# Nanobody mutations at the interface with uracil-DNA glycosylase

An exposed leucine, set between a proline and a serine, marks the site that this nanobody (VHH) covers on uracil-DNA glycosylase from Streptococcus agalactiae serotype III. All structures and effects described here are computed predictions, and no binding has been measured.

Target sequence: MKHSSWHDLIKRELPNHYYNKINTFMDAVYESGIVYPPRDKVFNAIQITPLENVKVVIIGQDPYHGPQQAQGLSFSVPDNLPAPPSLQNILKELAEDIGSRSHHDLTSWAQQGVLLLNACLTVPEHQANGHAGLIWEPFTDAVIKVVNQKETPVVFILWGGYARKKKSLIDNPIHHIIESPHPSPLSAYRGFFGSRPFSRTNHFLEEEGINEIDWLN

Starting nanobody: QVQLVESGGGLVQPGGSLRLSCAASGFTFSDYNMNWVRQPPGKGLEWVSGISPDSKIIVYADSVEGRFTIIRDNDKKMVYLQMTSLKTEDTAVYYCAKDLEPDDGTDPGGLDHEGQGTQVTVSS

A model of the two together, with the target as the first chain:
């Protein structure tokens, strides 16, 4: 992380010594129990997507809490695991919007400049939201603020009420916000399906002279 | 404190039926979507079904659609799962789960369960 394009900019948005607090928290929780994602993948979203490459932000809540699911990218699971229900609906909307994608692993989106950021970066095994509100939200809010400060346009895709609350951090008018209900089965039929976030994102990027995302890759 | 108490599980033969119950307390039940999730042996949690506060939106996983029915009773703060045509693949611990936000859905992979669950075993 010290060699990351993010490190110093995030630090400026945090209280003094906050990285030390994060490291102390991670030492404690990873030593005392089973925590996801694997420790070396906790910062995967910002490691795979350098700040200068960010074109799109998708905000998730916390990692999947089952074995082998969470890999540090919001909504993403390894290809060999079943897609969780929200990811199934994301891929279903993608199929109607642009075309079919069989991969459950979203790493190629991150490599193209899609920041797949959870608001909480760790979870104890089988304890959904077990780390929510403890340490991560000031850090991940700082990440959003750093993206907001970019001088190049970014598309923020805000799915559901939780992600939409982050809108107050996105006040730079060069950025574009795409909102819809969450892809969860109970909300997807209330306006996530038919929202076409993938083609709408690419339309905005094209208007700004920015290379599009190959969402099918 | 949120409490969800599941009951009604048991051993049944393939093709059999069971009705699961979930008693909820510690939150304004009528404000939240409610869900059933299950944990098959040796696997992680799998979302089964969800129901909106007014019961107007009801959704099922593909694997159970047409066989399971989710019902809620806001006056009694209860959620039920009527299971029919049970298969060996339905063997799991079943949990009910509350969505995190009252006005929107939650990623089912991130749903929290508070109870001990109830074991359903489908075996000849």
């Amino acid at each position: 992380m010290k060699h990351s394009s993010w490190h110093d900019l995030i630090k400026r948005e945090l209280p003094n010594h906050y990285y030390n607090k994060i490291n102390t928290f991670m030492d404690a929780v990873y030593e005392s129990g089973i925590v996801y994602p694997p420790r070396d993948k906790v910062f995967n979203a910002i490691q795979i997507t350098p700040l200068e490459n960010v074109k799109v932000v998708i905000i998730g809540q916390d990692p999947y809490h089952g074995p082998q699911q969470a890999q540090g990218l919001s909504f993403s699971v390894p290809d060999n695991l079943p897609a969780p229900p929200s990811l199934q609906n994301i891929l279903k909307e993608l199929a109607e919007d642009i075309g079919s994608r069989s991969h459950h692993d979203l790493t190629s989106w991150a490599q193209q400049g899609v920041l797949l950021l959870n608001a909480c970066l760790t979870v104890p095994e089988h304890q959904a939201n077990g780390h929510a509100g403890l340490i991560w939200e000031p850090f991940t809010d700082a990440v959003i603020k750093v993206v907001n400060q970019k001088e190049t346009p970014v598309v923020f895709i805000l799915w559901g009420g939780y992600a939409r609350k982050k809108k107050s951090l996105i006040d730079n008018p060069i950025h574009h916000i795409i909102e819809s209900p969450h892809p969860s089965p109970l909300s997807a039929y209330r306006g996530f399906f038919g929202s076409r976030p993938f083609s709408r994102t690419n339309h905005f990027l094209e208007e700004e002279g920015i290379n599009e995302i190959d969402w099918l890759n | 404190q949120v409490q969800l108490v599941e009951s009604g599980g048991g051993l049944v033969q393939p093709g059999g039926s069971l009705r699961l119950s979930c008693a909820a307390s510690g939150f304004t039940f009528s404000d939240y979507n409610m869900n059933w999730v299950r944990q098959p042996p040796g696997k992680g949690l799998e979302w089964v079904s969800g129901i909106s506060p007014d019961s107007k939106i009801i959704v099922y996983a593909d694997s159970v659609e047409g066989r399971f029915t989710i019902i809620r009773d806001n006056d009694k703060k209860m959620v039920y799962l009527q299971m029919t045509s049970l298969k060996t693949e339905d063997t799991a611990v079943y949990y009910c789960a509350k969505d995190l936000e009252p006005d929107d859905g939650t990623d089912p992979g991130g749903l929290d369960h508070e109870g001990q669950g109830t074991q359903v075993t489908v075996s000849s």

Numbering is sequential along each chain and follows no antibody scheme. At the start, nanobody Asn33, Ile57 and Val59 surround that leucine, target Leu186, while nanobody Trp47 and Pro108 rest against target Pro85 and Pro185. Each mutant is compared with the parent sequence, the best design up to that point.

## Asp107→Asn and Gly109→Ile

Together, these mutations leave predicted affinity about level. Asp107 hydrogen-bonds to target Tyr64 and lies against Ser86 and His182, whereas Asn107 only grazes the target. Ile109, like the glycine it replaces, makes marginal contact. The contacts do not explain why losing the aspartate's interactions costs so little.

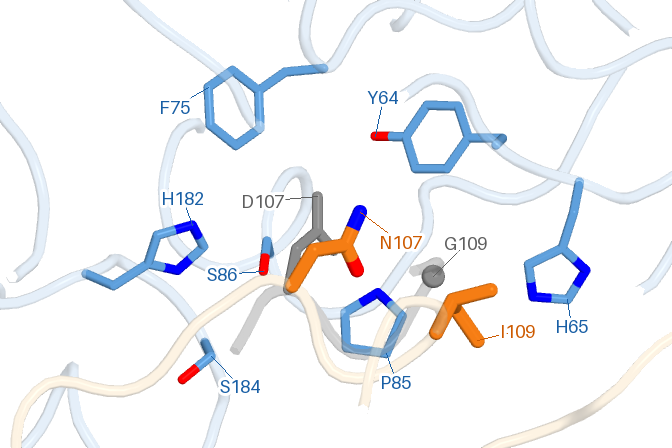
Asp107→Asn and Gly109→Ile near target Tyr64, Pro85 and His182, with old side chains gray, new ones orange and target residues blue. Only one of the repeated predictions is pictured each time, with dashes for its possible hydrogen bonds; the description keeps to bonds found in a majority of the models.

## Gly105→Gln

This mutation is computed to be neutral. Gly105 skims target His182, Ser184 and Ser187, while the longer glutamine reaches target Gly160 and Gly161. There appears to be room for a side chain, but filling it brings no evident benefit.

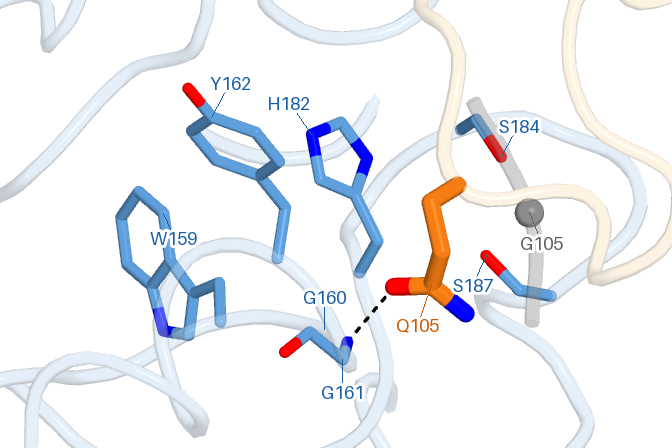
Gly105→Gln with target Gly160, Gly161, His182 and Ser184.

## Asp107→Arg and Leu111→Arg

The modelled interface deteriorates in this double mutant. In the parent sequence, Asp107 engages target Tyr64, Ser86 and His182, and Leu111 lightly brushes target His65 and Ala128. The mutant cannot be placed reliably, so its contacts are unknown. Long cationic side chains may suit this loop poorly, although neither arginine can be blamed individually.

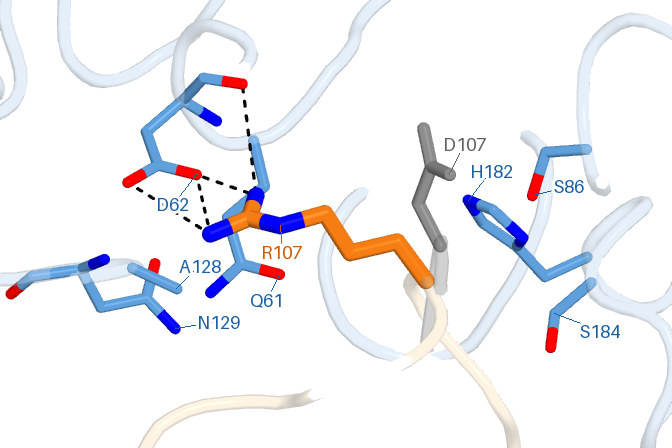
Asp107→Arg with target Gln61, Asp62, Ser86 and His182.

## Gly110→Asn

Predicted affinity rises. Gly110 has only glancing contact with target Tyr64, His65 and Ala128, but Asn110 hydrogen-bonds to both the backbone and the side chain of target Asp62. Nanobody Asp104 also gains packing against target Gly161. An amide can donate hydrogen bonds to a carboxylate without charge repulsion, which plausibly anchors the loop. This mutant becomes the parent sequence.

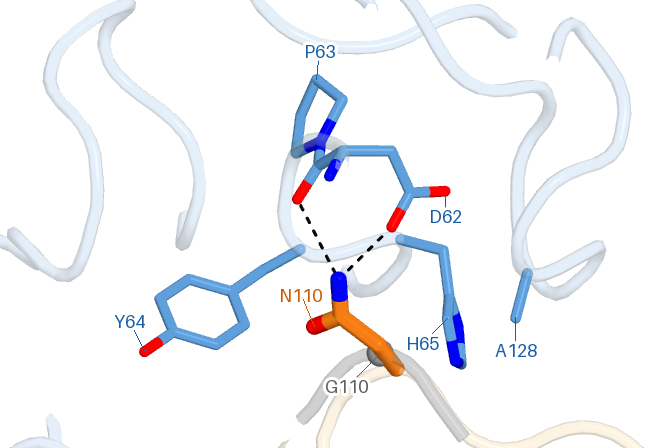
Gly110→Asn with target Asp62, Tyr64 and His65.

## Asn33→Asp

The modelled interface improves greatly. Both residues lie against target Leu186, but aspartate adds a salt bridge to target Arg190. Because the two side chains are almost identical in shape, the gain probably comes from pairing charges while preserving the fit against the leucine. Asp33 is carried forward.

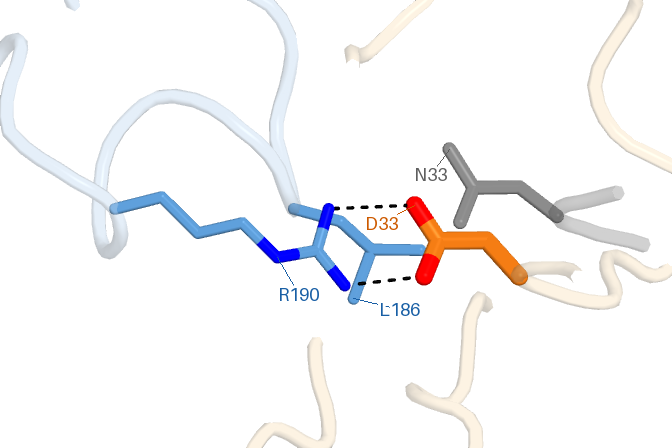
Asn33→Asp with target Leu186 and Arg190.

## Gly50→Phe

This mutation is computed to be strongly unfavorable. Gly50 sits just within reach of target Leu186, and the phenylalanine mutant yields no dependable arrangement of the complex. A likely reading is that glycine leaves space for the leucine and an aromatic ring obstructs it.

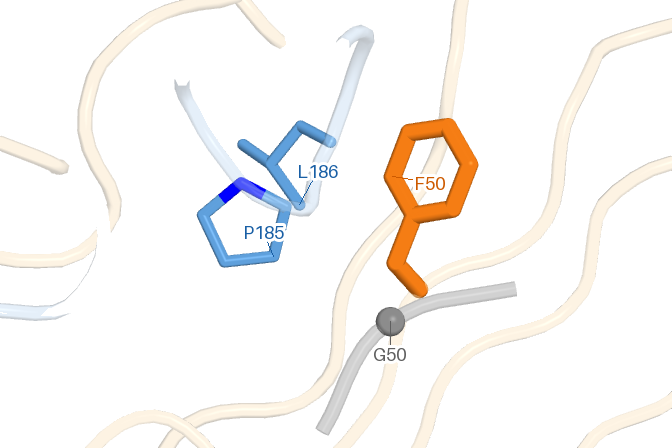
Gly50→Phe with target Pro185 and Leu186.

## Ile51→Leu

Predicted affinity is essentially unchanged. Either isomer makes minimal contact with target Leu186, consistent with a conservative exchange at a peripheral position. Nanobody Asp104 loses its packing against target Gly160 without apparent cost. The parent sequence keeps Ile51.

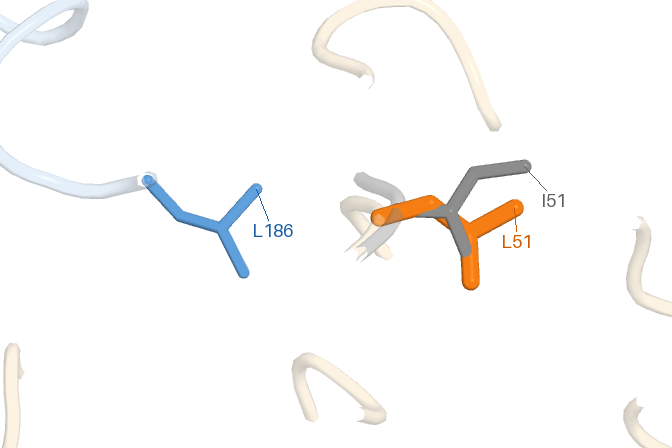
Ile51→Leu beside target Leu186.

## Gly109→Ser

The modelled interface holds steady. Residue 109 hydrogen-bonds to target His65 through its backbone, which serine does as well as glycine. The added hydroxyl finds no partner on the target, and the mutation is not retained.

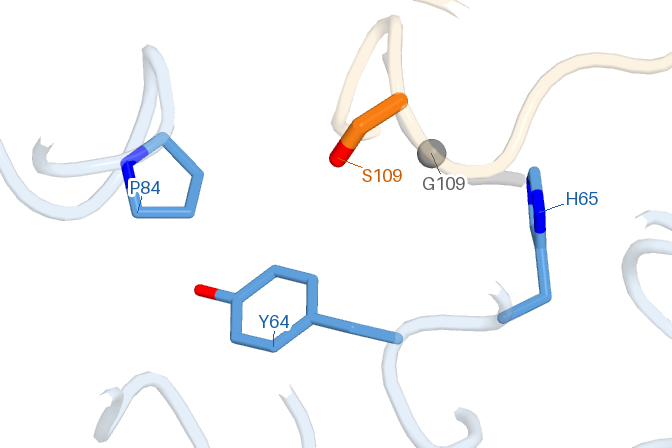
Gly109→Ser with target Tyr64, His65 and Pro84.

## Gly50→Glu

Predicted affinity falls. Where glycine scarcely reaches target Leu186, glutamate presses against it and hydrogen-bonds to its backbone, and nanobody Ser52 also gains contact with it. These additions may be outweighed by crowding, or by the cost of burying a charge beside a hydrophobic side chain. More contact need not mean a better design.

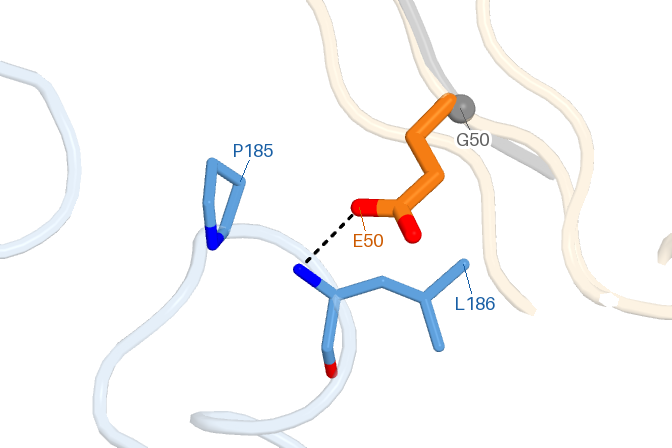
Gly50→Glu with target Pro185 and Leu186.

## Asn110→His

The exchange is computed to be roughly neutral. Histidine preserves the hydrogen bond to target Asp62, adds one to its backbone, and lies against target Gln61 and Asp62. Bonding to Asp62, which both residues achieve, seems to matter more than the extra packing. Asn110 stays.

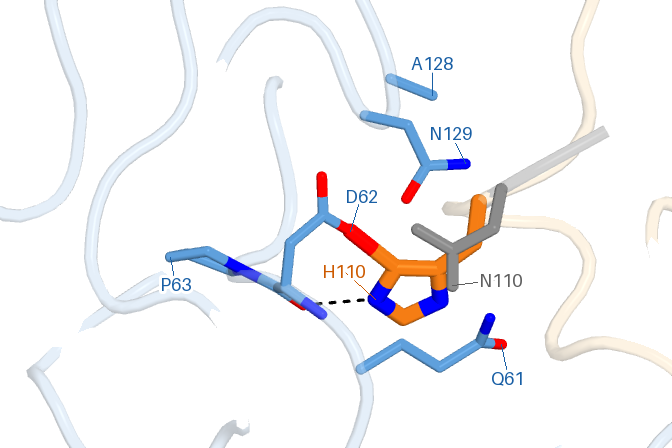
Asn110→His with target Gln61, Asp62 and Asn129.

## Gly109→Asp and Asp112→Val

With this pair, the modelled interface improves. Asp109 keeps the backbone hydrogen bond to target His65 and adds packing against target Tyr64. Residue 112 remains at the fringe of target Ala128 as either aspartate or valine. The tyrosine contact may help, as may relocating a negative charge within the loop, but neither mutation is tested alone. Both enter the parent sequence.

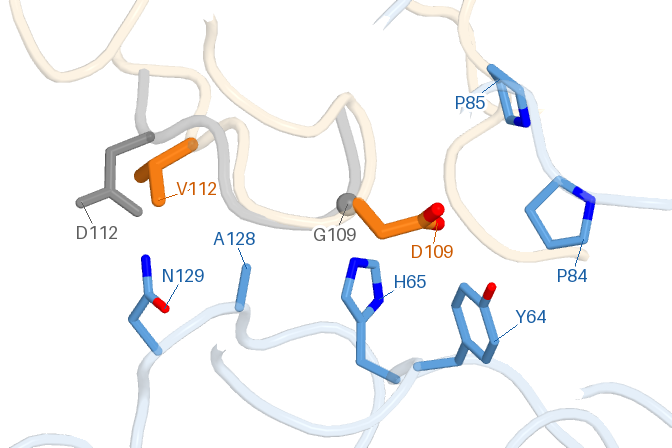
Gly109→Asp and Asp112→Val with target Tyr64, His65 and Ala128.

## Asp33→Glu

Predicted affinity falls sharply. Glutamate retains the packing against target Leu186 and the salt bridge to Arg190, and nanobody Asp104 gains packing against target Gly161, so the contacts do not account for the loss. Possibly the extra methylene allows the bridge only in a strained geometry. Charge alone appears insufficient here.

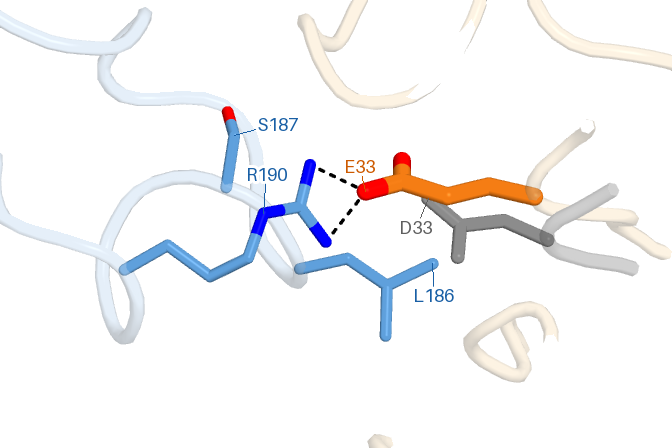
Asp33→Glu with target Leu186, Ser187 and Arg190.

## Ile57→Val

Shortening this side chain is computed to be unfavorable. Valine contacts target Leu186 and Tyr189 just as isoleucine does, so no lost partner explains the result. With one carbon fewer, it may cover this hydrophobic surface less completely.

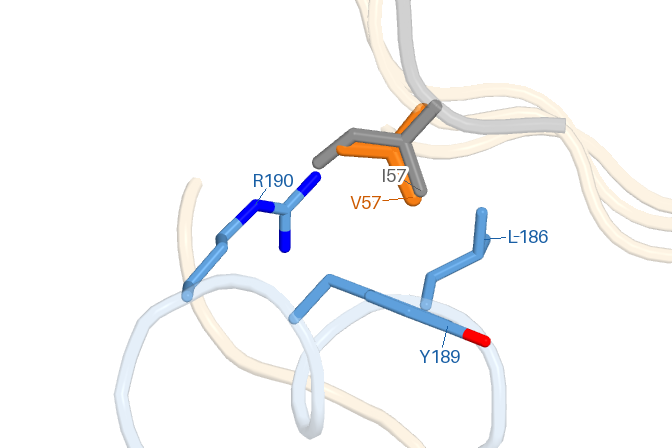
Ile57→Val with target Leu186, Tyr189 and Arg190.

## Gly50→Ser and Ile51→Phe

The modelled interface deteriorates severely. Ser50 meets target Leu186 more closely than glycine does, while residue 51 stays in marginal contact with it. Crowding at position 50 would agree with the phenylalanine and glutamate mutants there. However, bulky Phe51 could also disturb the nanobody's own packing, and the two effects cannot be separated.

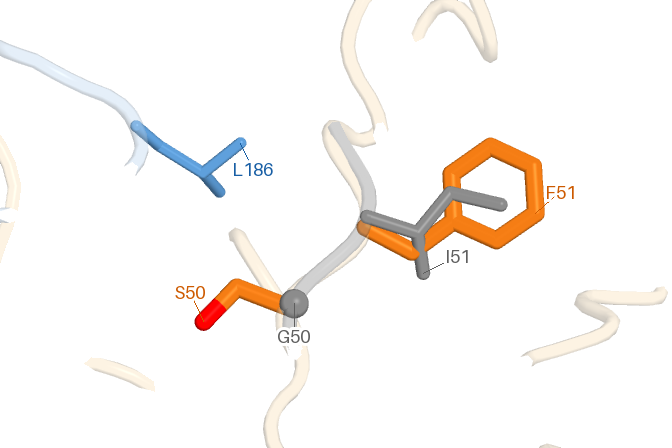
Gly50→Ser and Ile51→Phe beside target Leu186.

## Gly105→Ser

Predicted affinity hardly moves. In place of glycine's faint contacts, Ser105 hydrogen-bonds to target Ser184 and Ser187 and rests against Leu186. Elsewhere, nanobody Ile57 gains contact with target Arg190, while nanobody Asn110 loses a hydrogen bond to target Asn129. That loss, or the cost of stripping water from polar groups, may offset the new bonds. Gly105 is retained.

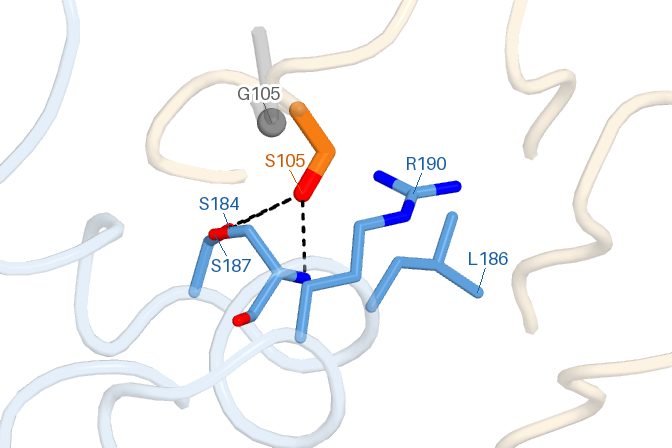
Gly105→Ser with target Ser184, Leu186 and Ser187.

## Asn33→Asp, Gly109→Asp, Gly110→Asn and Asp112→Val combined

The best design of the series carries these four mutations. Its interface is modelled with confidence and is computed to be far more favorable than that of the starting nanobody.

Final nanobody: QVQLVESGGGLVQPGGSLRLSCAASGFTFSDYDMNWVRQPPGKGLEWVSGISPDSKIIVYADSVEGRFTIIRDNDKKMVYLQMTSLKTEDTAVYYCAKDLEPDDGTDPDNLVHEGQGTQVTVSS

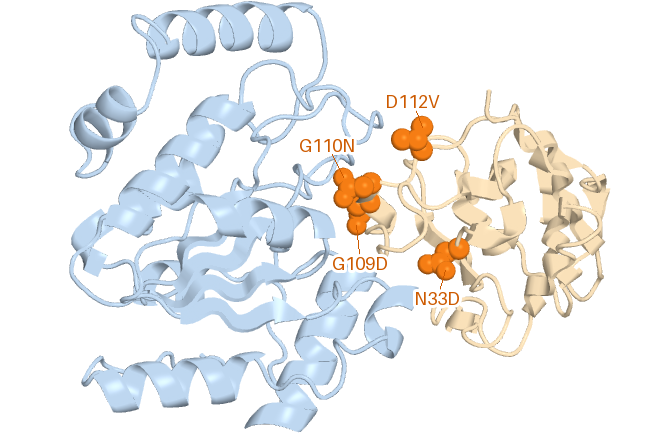
The whole final complex, with the target pale blue, the nanobody pale orange and side chains that differ from the start as orange spheres.

## What this target wants from a binder

The predictions favor a close hydrophobic fit around target Leu186, with an adjacent negative charge. At nanobody position 33, aspartate pairs with target Arg190 and far outperforms asparagine or glutamate. Nanobody Ile57 and Val59 cover target Leu186 and Tyr189, with isoleucine preferred over valine at 57. Nanobody Trp47 and Pro108 cover target Pro85 and Pro185, although they, like Val59, are never varied.

Along the nanobody's long loop, the predictions favor polar side chains. Position 110 suits a hydrogen-bond partner for target Asp62, either asparagine or histidine. Asp109, beside target Tyr64 and His65, is favorable in combination with Val112. Asp104 and Asp107 hydrogen-bond to target Gly161 and Ser86 respectively, and position 105 accepts serine or glutamine without gain.

The models argue against replacing Gly50, lengthening Asp33, shortening Ile57, or placing arginines at 107 and 111 together.